Nanobody variants against a ribonuclease P protein

The starting design is a nanobody of 123 residues that rests its three binding loops, CDR1, CDR2 and CDR3, against the ribonuclease P protein component of an Oscillospiraceae bacterium. Every structure and binding effect described here is computed, not measured.

Target sequence: MKRYISIKENKDFKRLYFRGKSFVDPCFVMYVAKGKKGKTRIGITAGKKIGCAVCRNRAKRLIRAAFSSLANRITPGYDFIFVARIRMLEKKSYTIAEGMEKHLRAAGVWCEIPSD

Starting nanobody: DVQLVESGGGLVQPGGSLRLSCAASGFTLSDYGMSWFRQAPGKEREFIGAISPSRGMTYYADSEKGRFTISRDNSKNTLYLQMNSLRPEDTAVYYCAAAEGLVSTDASRYDYWGQGTLVTVSS

Backbone model:
Amino acid sequence: MKRYISIKENKDFKRLYFRGKSFVDPCFVMYVAKGKKGKTRIGITAGKKIGCAVCRNRAKRLIRAAFSSLANRITPGYDFIFVARIRMLEKKSYTIAEGMEKHLRAAGVWCEIPSD
Amino acid sequence: DVQLVESGGGLVQPGGSLRLSCAASGFTLSDYGMSWFRQAPGKEREFIGAISPSRGMTYYADSEKGRFTISRDNSKNTLYLQMNSLRPEDTAVYYCAAAEGLVSTDASRYDYWGQGTLVTVSS
Repeated sequence: MKRYISIKENKDFKRLYFRGKSFVDPCFVMYVAKGKKGKTRIGITAGKKIGCAVCRNRAKRLIRAAFSSLANRITPGYDFIFVARIRMLEKKSYTIAEGMEKHLRAAGVWCEIPSD
Repeated sequence: DVQLVESGGGLVQPGGSLRLSCAASGFTLSDYGMSWFRQAPGKEREFIGAISPSRGMTYYADSEKGRFTISRDNSKNTLYLQMNSLRPEDTAVYYCAAAEGLVSTDASRYDYWGQGTLVTVSS
């Protein structure tokens, strides 16, 4: 069962980029802001530097897998944007998840007791 | 070997217009958040506006709203700042800045900077 909704609208991307907090990881940049109560929403971008469509889709899958592995630890009511960085292509998904957890903790949206 | 080179500065009369260019090399422009800042002598560097990576969404300082327009030409790997209705208080050195995947109004968040181009607005 998915614990999050995809962000599609440009207005949400703009809000996160310019009004959200940002956290820089070697593999991605994470933007976070309050969203609708009880909801978790995530948007993912992978730019041309990542390479072909296959490589961009792989980068997005790595971010989704990492986020999903942590989803029961994420405080509800927040929106996230992840921007893939070139170094992500050289890393394994558990490394992505480790960095993501670090930034979720720094953002104050981490639950020490997992939700079900 | 990332480089940013600003150009297009010069002397202009109050009410005039200028277009600044920021030519980028060593990276694909659309993969970076980019911003224009300016610094007048003896003052802190001031945020003008930014453009997001990928989607190219723009944001402007309230003081510059309606007068300045940021655009980019991905085929030339160049960022632009169109400045209209210039005033003497717009006199400053103008800088472009870039960071991979990151856009911010905070100058300290940017990794790469040009050397600047001087704009003088005076009668």

Numbering is sequential along each chain and follows no antibody scheme. In CDR1, Asp31 meets the target loop from Gly47 to Lys49. CDR2 lies along a target helix bearing Asn10, Phe13, Lys14, Tyr17 and Phe18. CDR3 crosses the target's strands at Ser22, Val24, Val29 and Tyr31 and reaches its Arg85. Each trial mutates the best design so far, called the baseline, and is compared with it.

Trial 1 changes aspartate 31 to threonine in CDR1, and the variant ranks far lower. Asp31 lies against target Gly47 and Lys49 and hydrogen bonds to the backbone of Lys48 and Lys49. Losing those bonds may matter in this background, but the variant has no reliable predicted placement to confirm it.

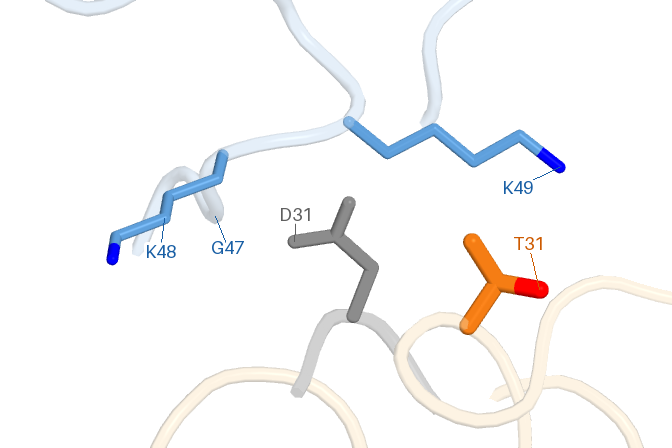
Aspartate 31 to threonine, with the old side chain gray, the new one orange, and target Gly47, Lys48 and Lys49 blue. These views use one predicted model apiece and draw its polar contacts as dashes; the description keeps to bonds found in a majority of the models.

Trial 2, tyrosine 59 to asparagine in CDR2, ranks higher and becomes the baseline. Both side chains touch target Phe18. Elsewhere, binder Pro53 gains contact with target Tyr17, while binder Leu102 loses contact with target Tyr31. The smaller residue may let CDR2 settle more comfortably against the helix.

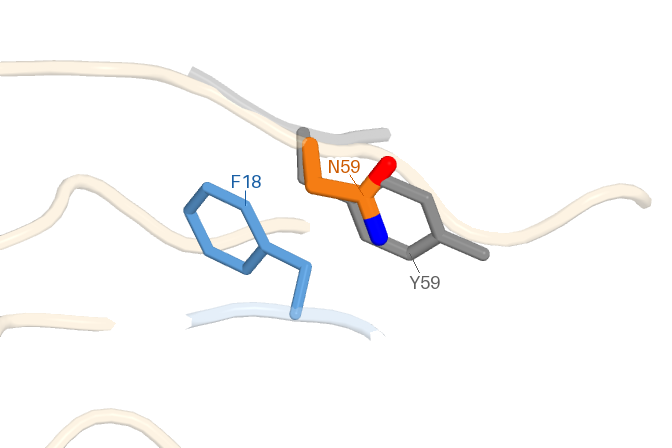
Tyrosine 59 to asparagine, beside target Phe18.

Trial 3 mutates serine 52 to phenylalanine in CDR2 and is predicted to weaken binding greatly. Ser52 sits against target Tyr17, and with phenylalanine no dependable complex emerges. A bulky ring probably cannot fit where the loop approaches the helix so closely.

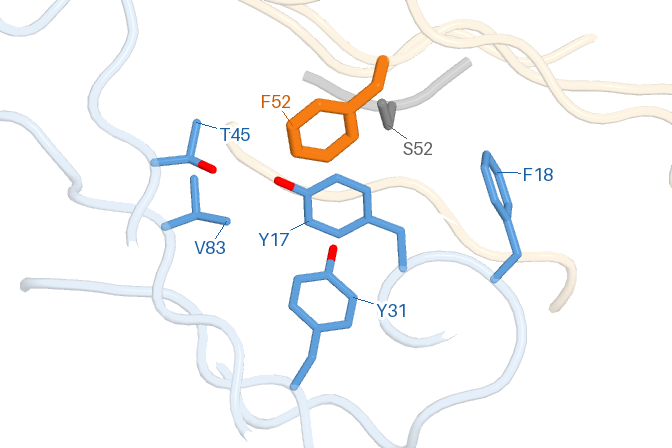
Serine 52 to phenylalanine, with target Tyr17, Phe18 and Tyr31.

Trial 4 combines leucine 102 to histidine with arginine 109 to tyrosine, both in CDR3, and ranks far lower. In the baseline, Leu102 nestles against target Val24 and Val29, and Arg109 hydrogen bonds to target Ser22. The variant's placement is uncertain, and disturbing either the hydrophobic contact or the polar one could be responsible.

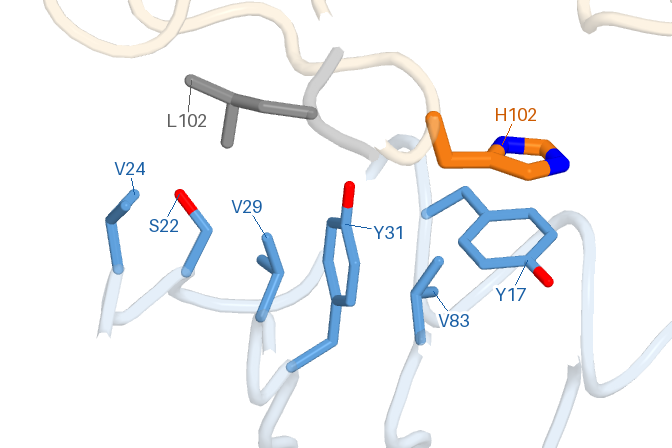
Leucine 102 to histidine, with target Val24, Val29 and Tyr31.

Trial 5 changes proline 53 to phenylalanine and methionine 57 to tyrosine in CDR2, and the pair ranks lower. Phe53 extends from target Tyr17 to Tyr31 and Val83, while Tyr57 adds target Phe18 and a hydrogen bond to Asn10. However, binder Asp31, Arg55 and Glu100 lose contacts with target Gly47, Phe13 and Ile86, respectively, although Glu100 gains a salt bridge to target Lys49. The two rings may win their local contacts by shifting the rest of the interface.

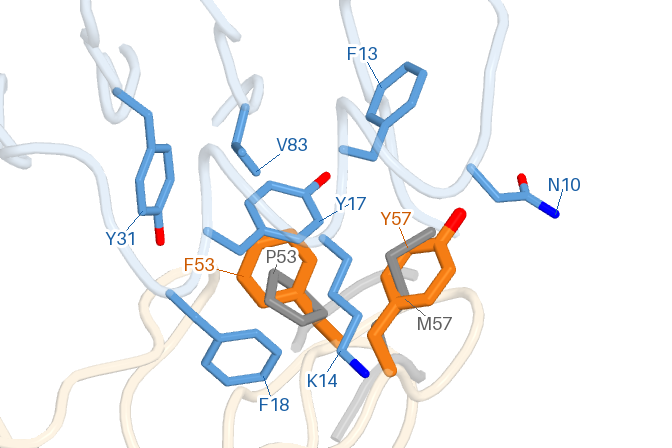
Proline 53 to phenylalanine and methionine 57 to tyrosine, with target Asn10, Tyr17, Phe18, Tyr31 and Val83.

Trial 6 pairs glycine 26 to isoleucine with aspartate 31 to threonine in CDR1. It is predicted to strengthen binding, and both mutations are carried forward. Gly26 only grazes target Lys49, and Ile26 has no lasting target contact. Thr31 still touches target Gly47 but gives up the aspartate's hydrogen bonds. Meanwhile binder Thr28 meets target Lys49, binder Pro53 meets target Val83, and the backbone of binder Glu100 bonds to target Arg85. The contrast with trial 1 suggests that threonine's effect depends on its context, which now includes Ile26 and Asn59.

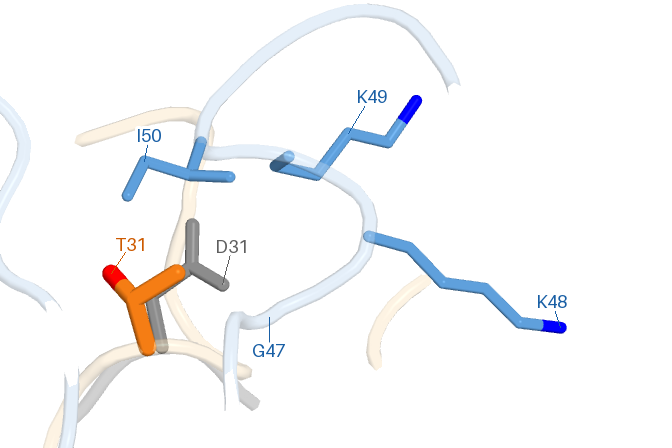
Aspartate 31 to threonine, beside the target loop from Gly47 to Ile50.

In trial 7, methionine 57 to phenylalanine ranks higher and joins the baseline. The ring keeps methionine's contacts with target Asn10, Phe13, Lys14 and Tyr17 and adds Phe18. A flat, rigid side chain plausibly suits this aromatic helix face better than a flexible one. Tyrosine covers the same residues in trial 5, but its effect there cannot be separated from that of binder Phe53.

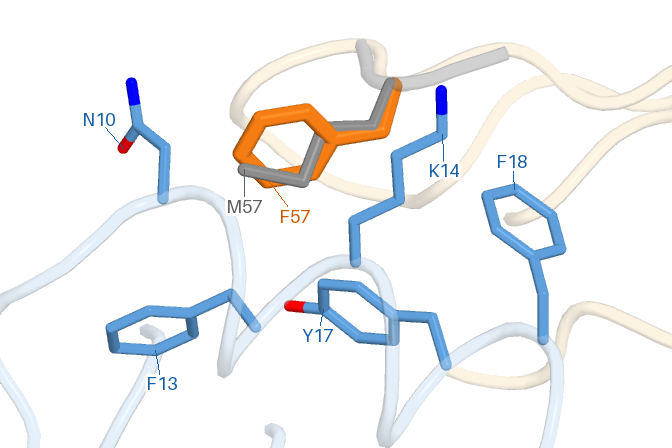
Methionine 57 to phenylalanine, with target Asn10, Phe13, Lys14, Tyr17 and Phe18.

Trial 8 makes the arginine 109 to tyrosine mutation alone, and it ranks far lower. Arginine hydrogen bonds to both the side chain and the backbone of target Ser22, whereas tyrosine hardly reaches that residue. The stiff ring apparently cannot replace a long side chain with several hydrogen bond donors.

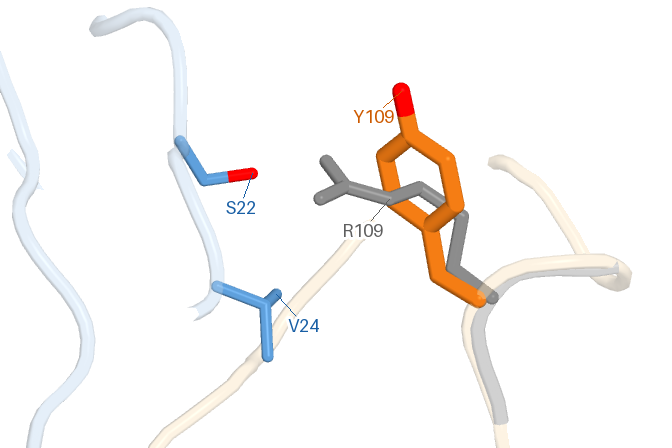
Arginine 109 to tyrosine, near target Ser22 and Val24.

Trial 9, leucine 102 to isoleucine, is predicted to weaken binding sharply. No trustworthy placement is found, although the two residues are alike in size and hydrophobicity. Isoleucine branches nearer the backbone, so the patch formed by target Val24 and Val29, or CDR3 itself, may require leucine's shape.

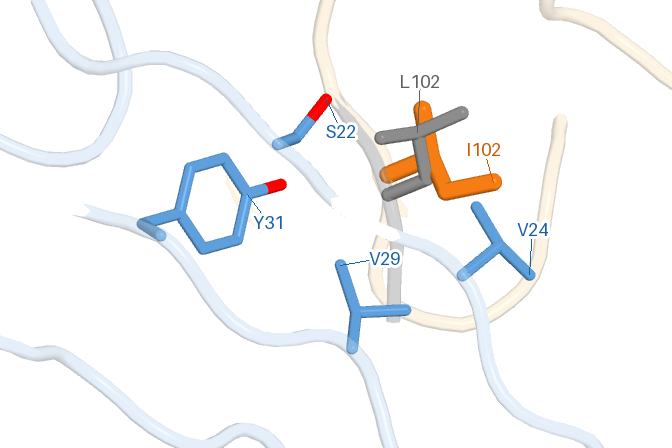
Leucine 102 to isoleucine, with target Val24, Val29 and Tyr31.

Trial 10 changes glycine 101 to tyrosine in CDR3, and the design ranks far below the baseline. The glycine backbone hydrogen bonds to target Tyr31, while tyrosine instead leans on target Val83 and Arg85. The backbone bond from binder Glu100 to target Arg85 also goes, as do contacts between CDR2 and the helix. Making room for the ring seems to displace both loops.

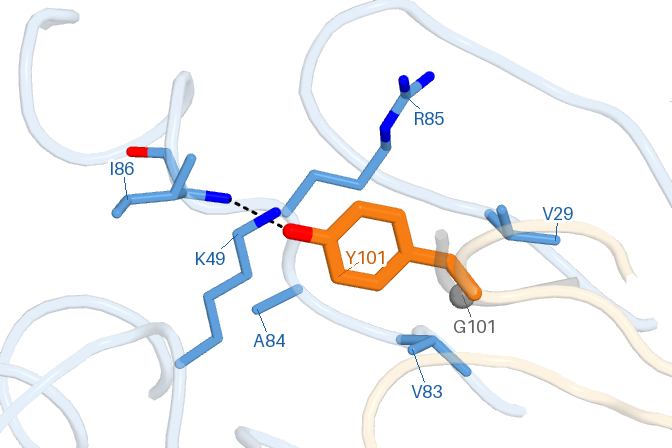
Glycine 101 to tyrosine, with target Val29, Val83 and Arg85.

Trial 11 introduces asparagine 59 to aspartate and leucine 102 to aspartate, which together rank far lower. The variant has no convincing position on the target. In the baseline arrangement, the new charges would face target Phe18, Val24 and Val29. Burying a carboxylate against such nonpolar groups is probably costly, though the share of each mutation is unknown.

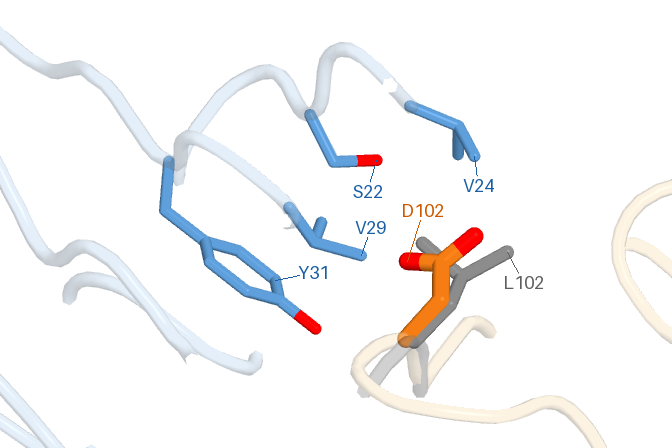
Leucine 102 to aspartate, laid onto the baseline pose, with target Val24, Val29 and Tyr31.

With serine 52 to isoleucine, trial 12 ranks far lower. Ile52 touches target Phe18 as well as Tyr17, but binder Pro53 and Phe57 both lose Tyr17, and binder Thr58 loses its backbone bond to target Lys14. The larger side chain appears to act as a wedge between loop and helix.

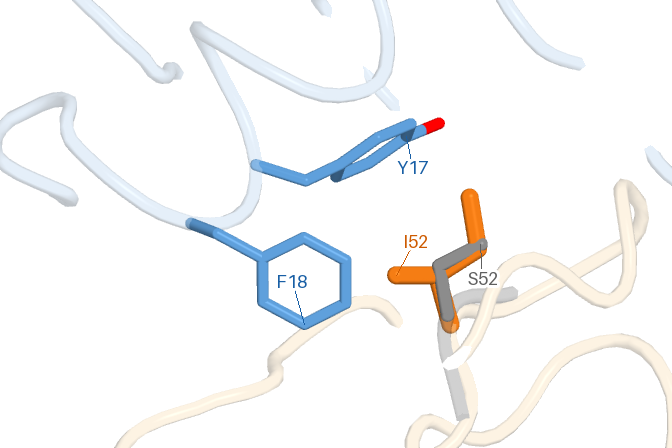
Serine 52 to isoleucine, beside target Tyr17 and Phe18.

Trial 13 takes serine 52 to arginine and is predicted to weaken binding severely. The complex cannot be modelled with confidence. Aromatic, branched and charged replacements all fare badly next to target Tyr17, which points to size as their shared problem.

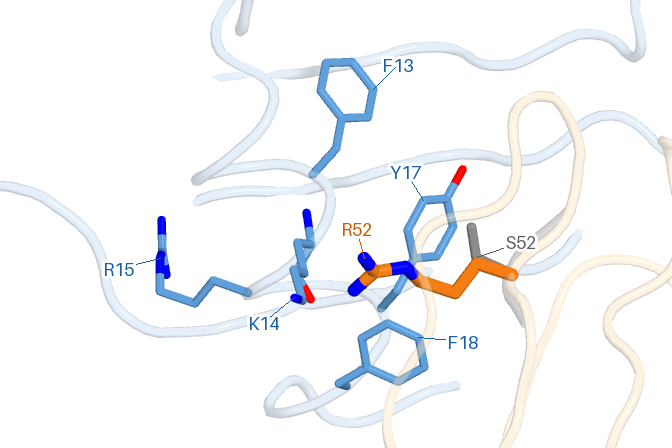
Serine 52 to arginine, laid onto the baseline pose, with target Lys14, Tyr17 and Phe18.

Trial 14 returns threonine 31 to aspartate and ranks about the same, so Thr31 stays. Threonine by now only brushes target Gly47 and Ile50. Aspartate restores the bonds to the backbone of target Lys48 and Lys49, but binder Thr58 and Glu100 lose their backbone bonds to the target, perhaps cancelling the benefit. This hints that the gain in trial 6 does not rest on threonine itself.

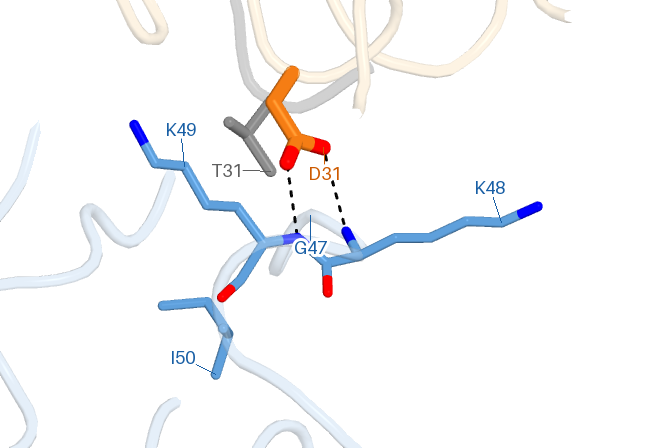
Threonine 31 to aspartate, beside the target loop from Gly47 to Ile50.

In trial 15, serine 30 to tyrosine in CDR1 leaves the ranking essentially unchanged and is not kept. Serine scarcely meets target Lys49, while tyrosine lies against both Gly47 and Lys49. Binder Thr58 again loses its bond to target Lys14. Extra contact with this target loop seems to bring little net gain.

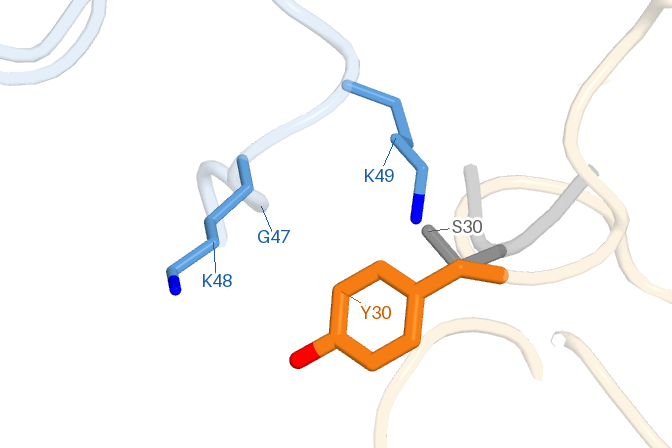
Serine 30 to tyrosine, with target Gly47, Lys48 and Lys49.

Trial 16, arginine 109 to histidine, ranks far lower. The binding mode is uncertain, but histidine, although able to form hydrogen bonds, is probably too short to reproduce arginine's bonds to target Ser22.

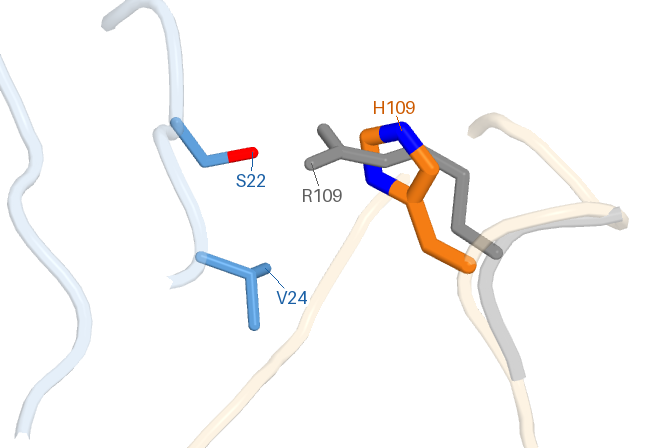
Arginine 109 to histidine, near target Ser22 and Val24.

Trial 17 couples serine 30 to glutamate with phenylalanine 57 to arginine and is predicted to weaken binding greatly. No reliable structure results. Phe57 covers much of the target helix, whereas Ser30 is peripheral, so losing the ring is the likelier cause, though neither mutation is tested alone.

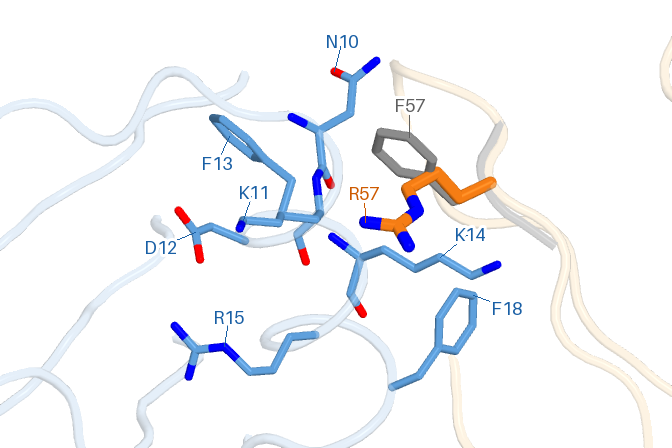
Phenylalanine 57 to arginine, laid onto the baseline pose, with target Asn10, Phe13, Lys14 and Phe18.

Trial 18 changes arginine 109 to leucine, and the variant ranks far lower. It finds no well-defined position, and leucine's side chain cannot hydrogen bond to target Ser22. Together with the tyrosine and histidine results, this suggests a need for arginine's reach and donor groups, and possibly its charge.

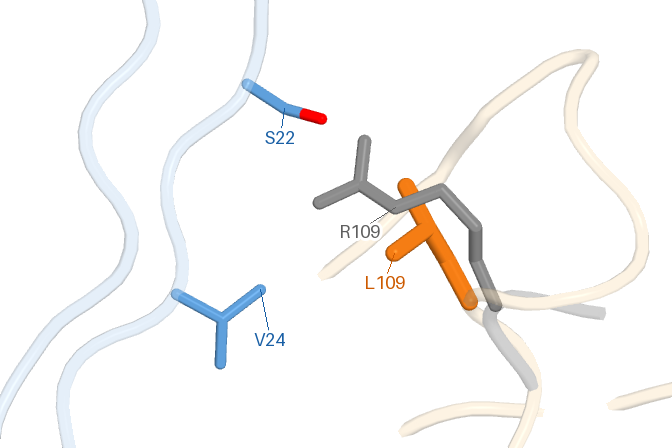
Arginine 109 to leucine, near target Ser22 and Val24.

Trial 19, glutamate 100 to glutamine in CDR3, ranks lower. Glutamine still lies against target Arg85 and keeps the hydrogen bonds to Arg85 and Ile86, but the salt bridge with Arg85 disappears. Because the two side chains are nearly identical in shape, the negative charge is the likely difference.

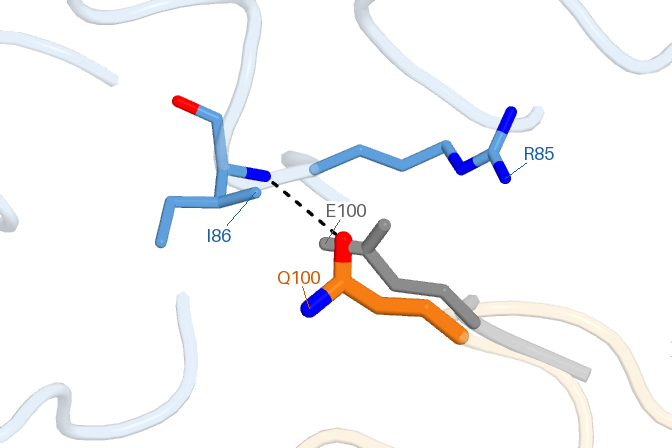
Glutamate 100 to glutamine, with target Arg85 and Ile86.

The best design overall is that of trial 7, which ranks far higher than the start and has a confidently predicted interface. It carries glycine 26 to isoleucine, aspartate 31 to threonine, methionine 57 to phenylalanine and tyrosine 59 to asparagine.

Final nanobody: DVQLVESGGGLVQPGGSLRLSCAASIFTLSTYGMSWFRQAPGKEREFIGAISPSRGFTNYADSEKGRFTISRDNSKNTLYLQMNSLRPEDTAVYYCAAAEGLVSTDASRYDYWGQGTLVTVSS

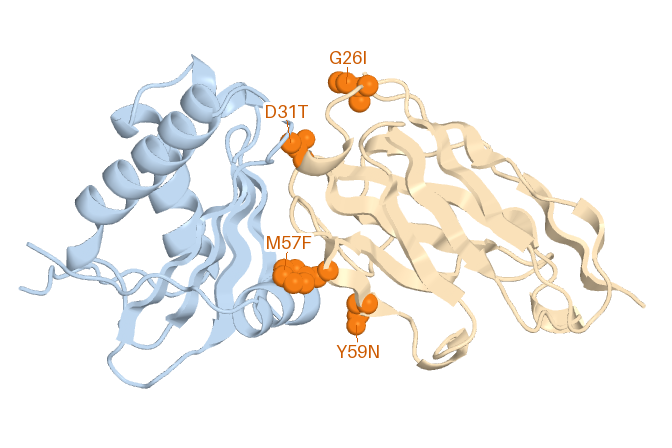
The final complex, with the target pale blue, the binder pale orange, and side chains that differ from the start as orange spheres.

Against this target, the predictions favor an interface carried by CDR2 and CDR3. Along the target helix, they favor a binder with a small serine at 52, phenylalanine at 57 and asparagine over tyrosine at 59. In CDR3, they favor a negative charge at 100 for target Arg85, glycine at 101 with its backbone bond to target Tyr31, leucine at 102 for target Val24 and Val29, and arginine at 109 for target Ser22. Binder Arg55, Thr58 and Val103 also make contacts, but their alternatives are untested. CDR1 appears more tolerant at 30 and 31 in designs carrying Ile26. The changes to avoid are bulk at 52 or 101, replacement of Leu102 or Arg109, and probably charge against the nonpolar patches. A larger side chain that gains contacts while costing its neighbors theirs brings no predicted advantage here.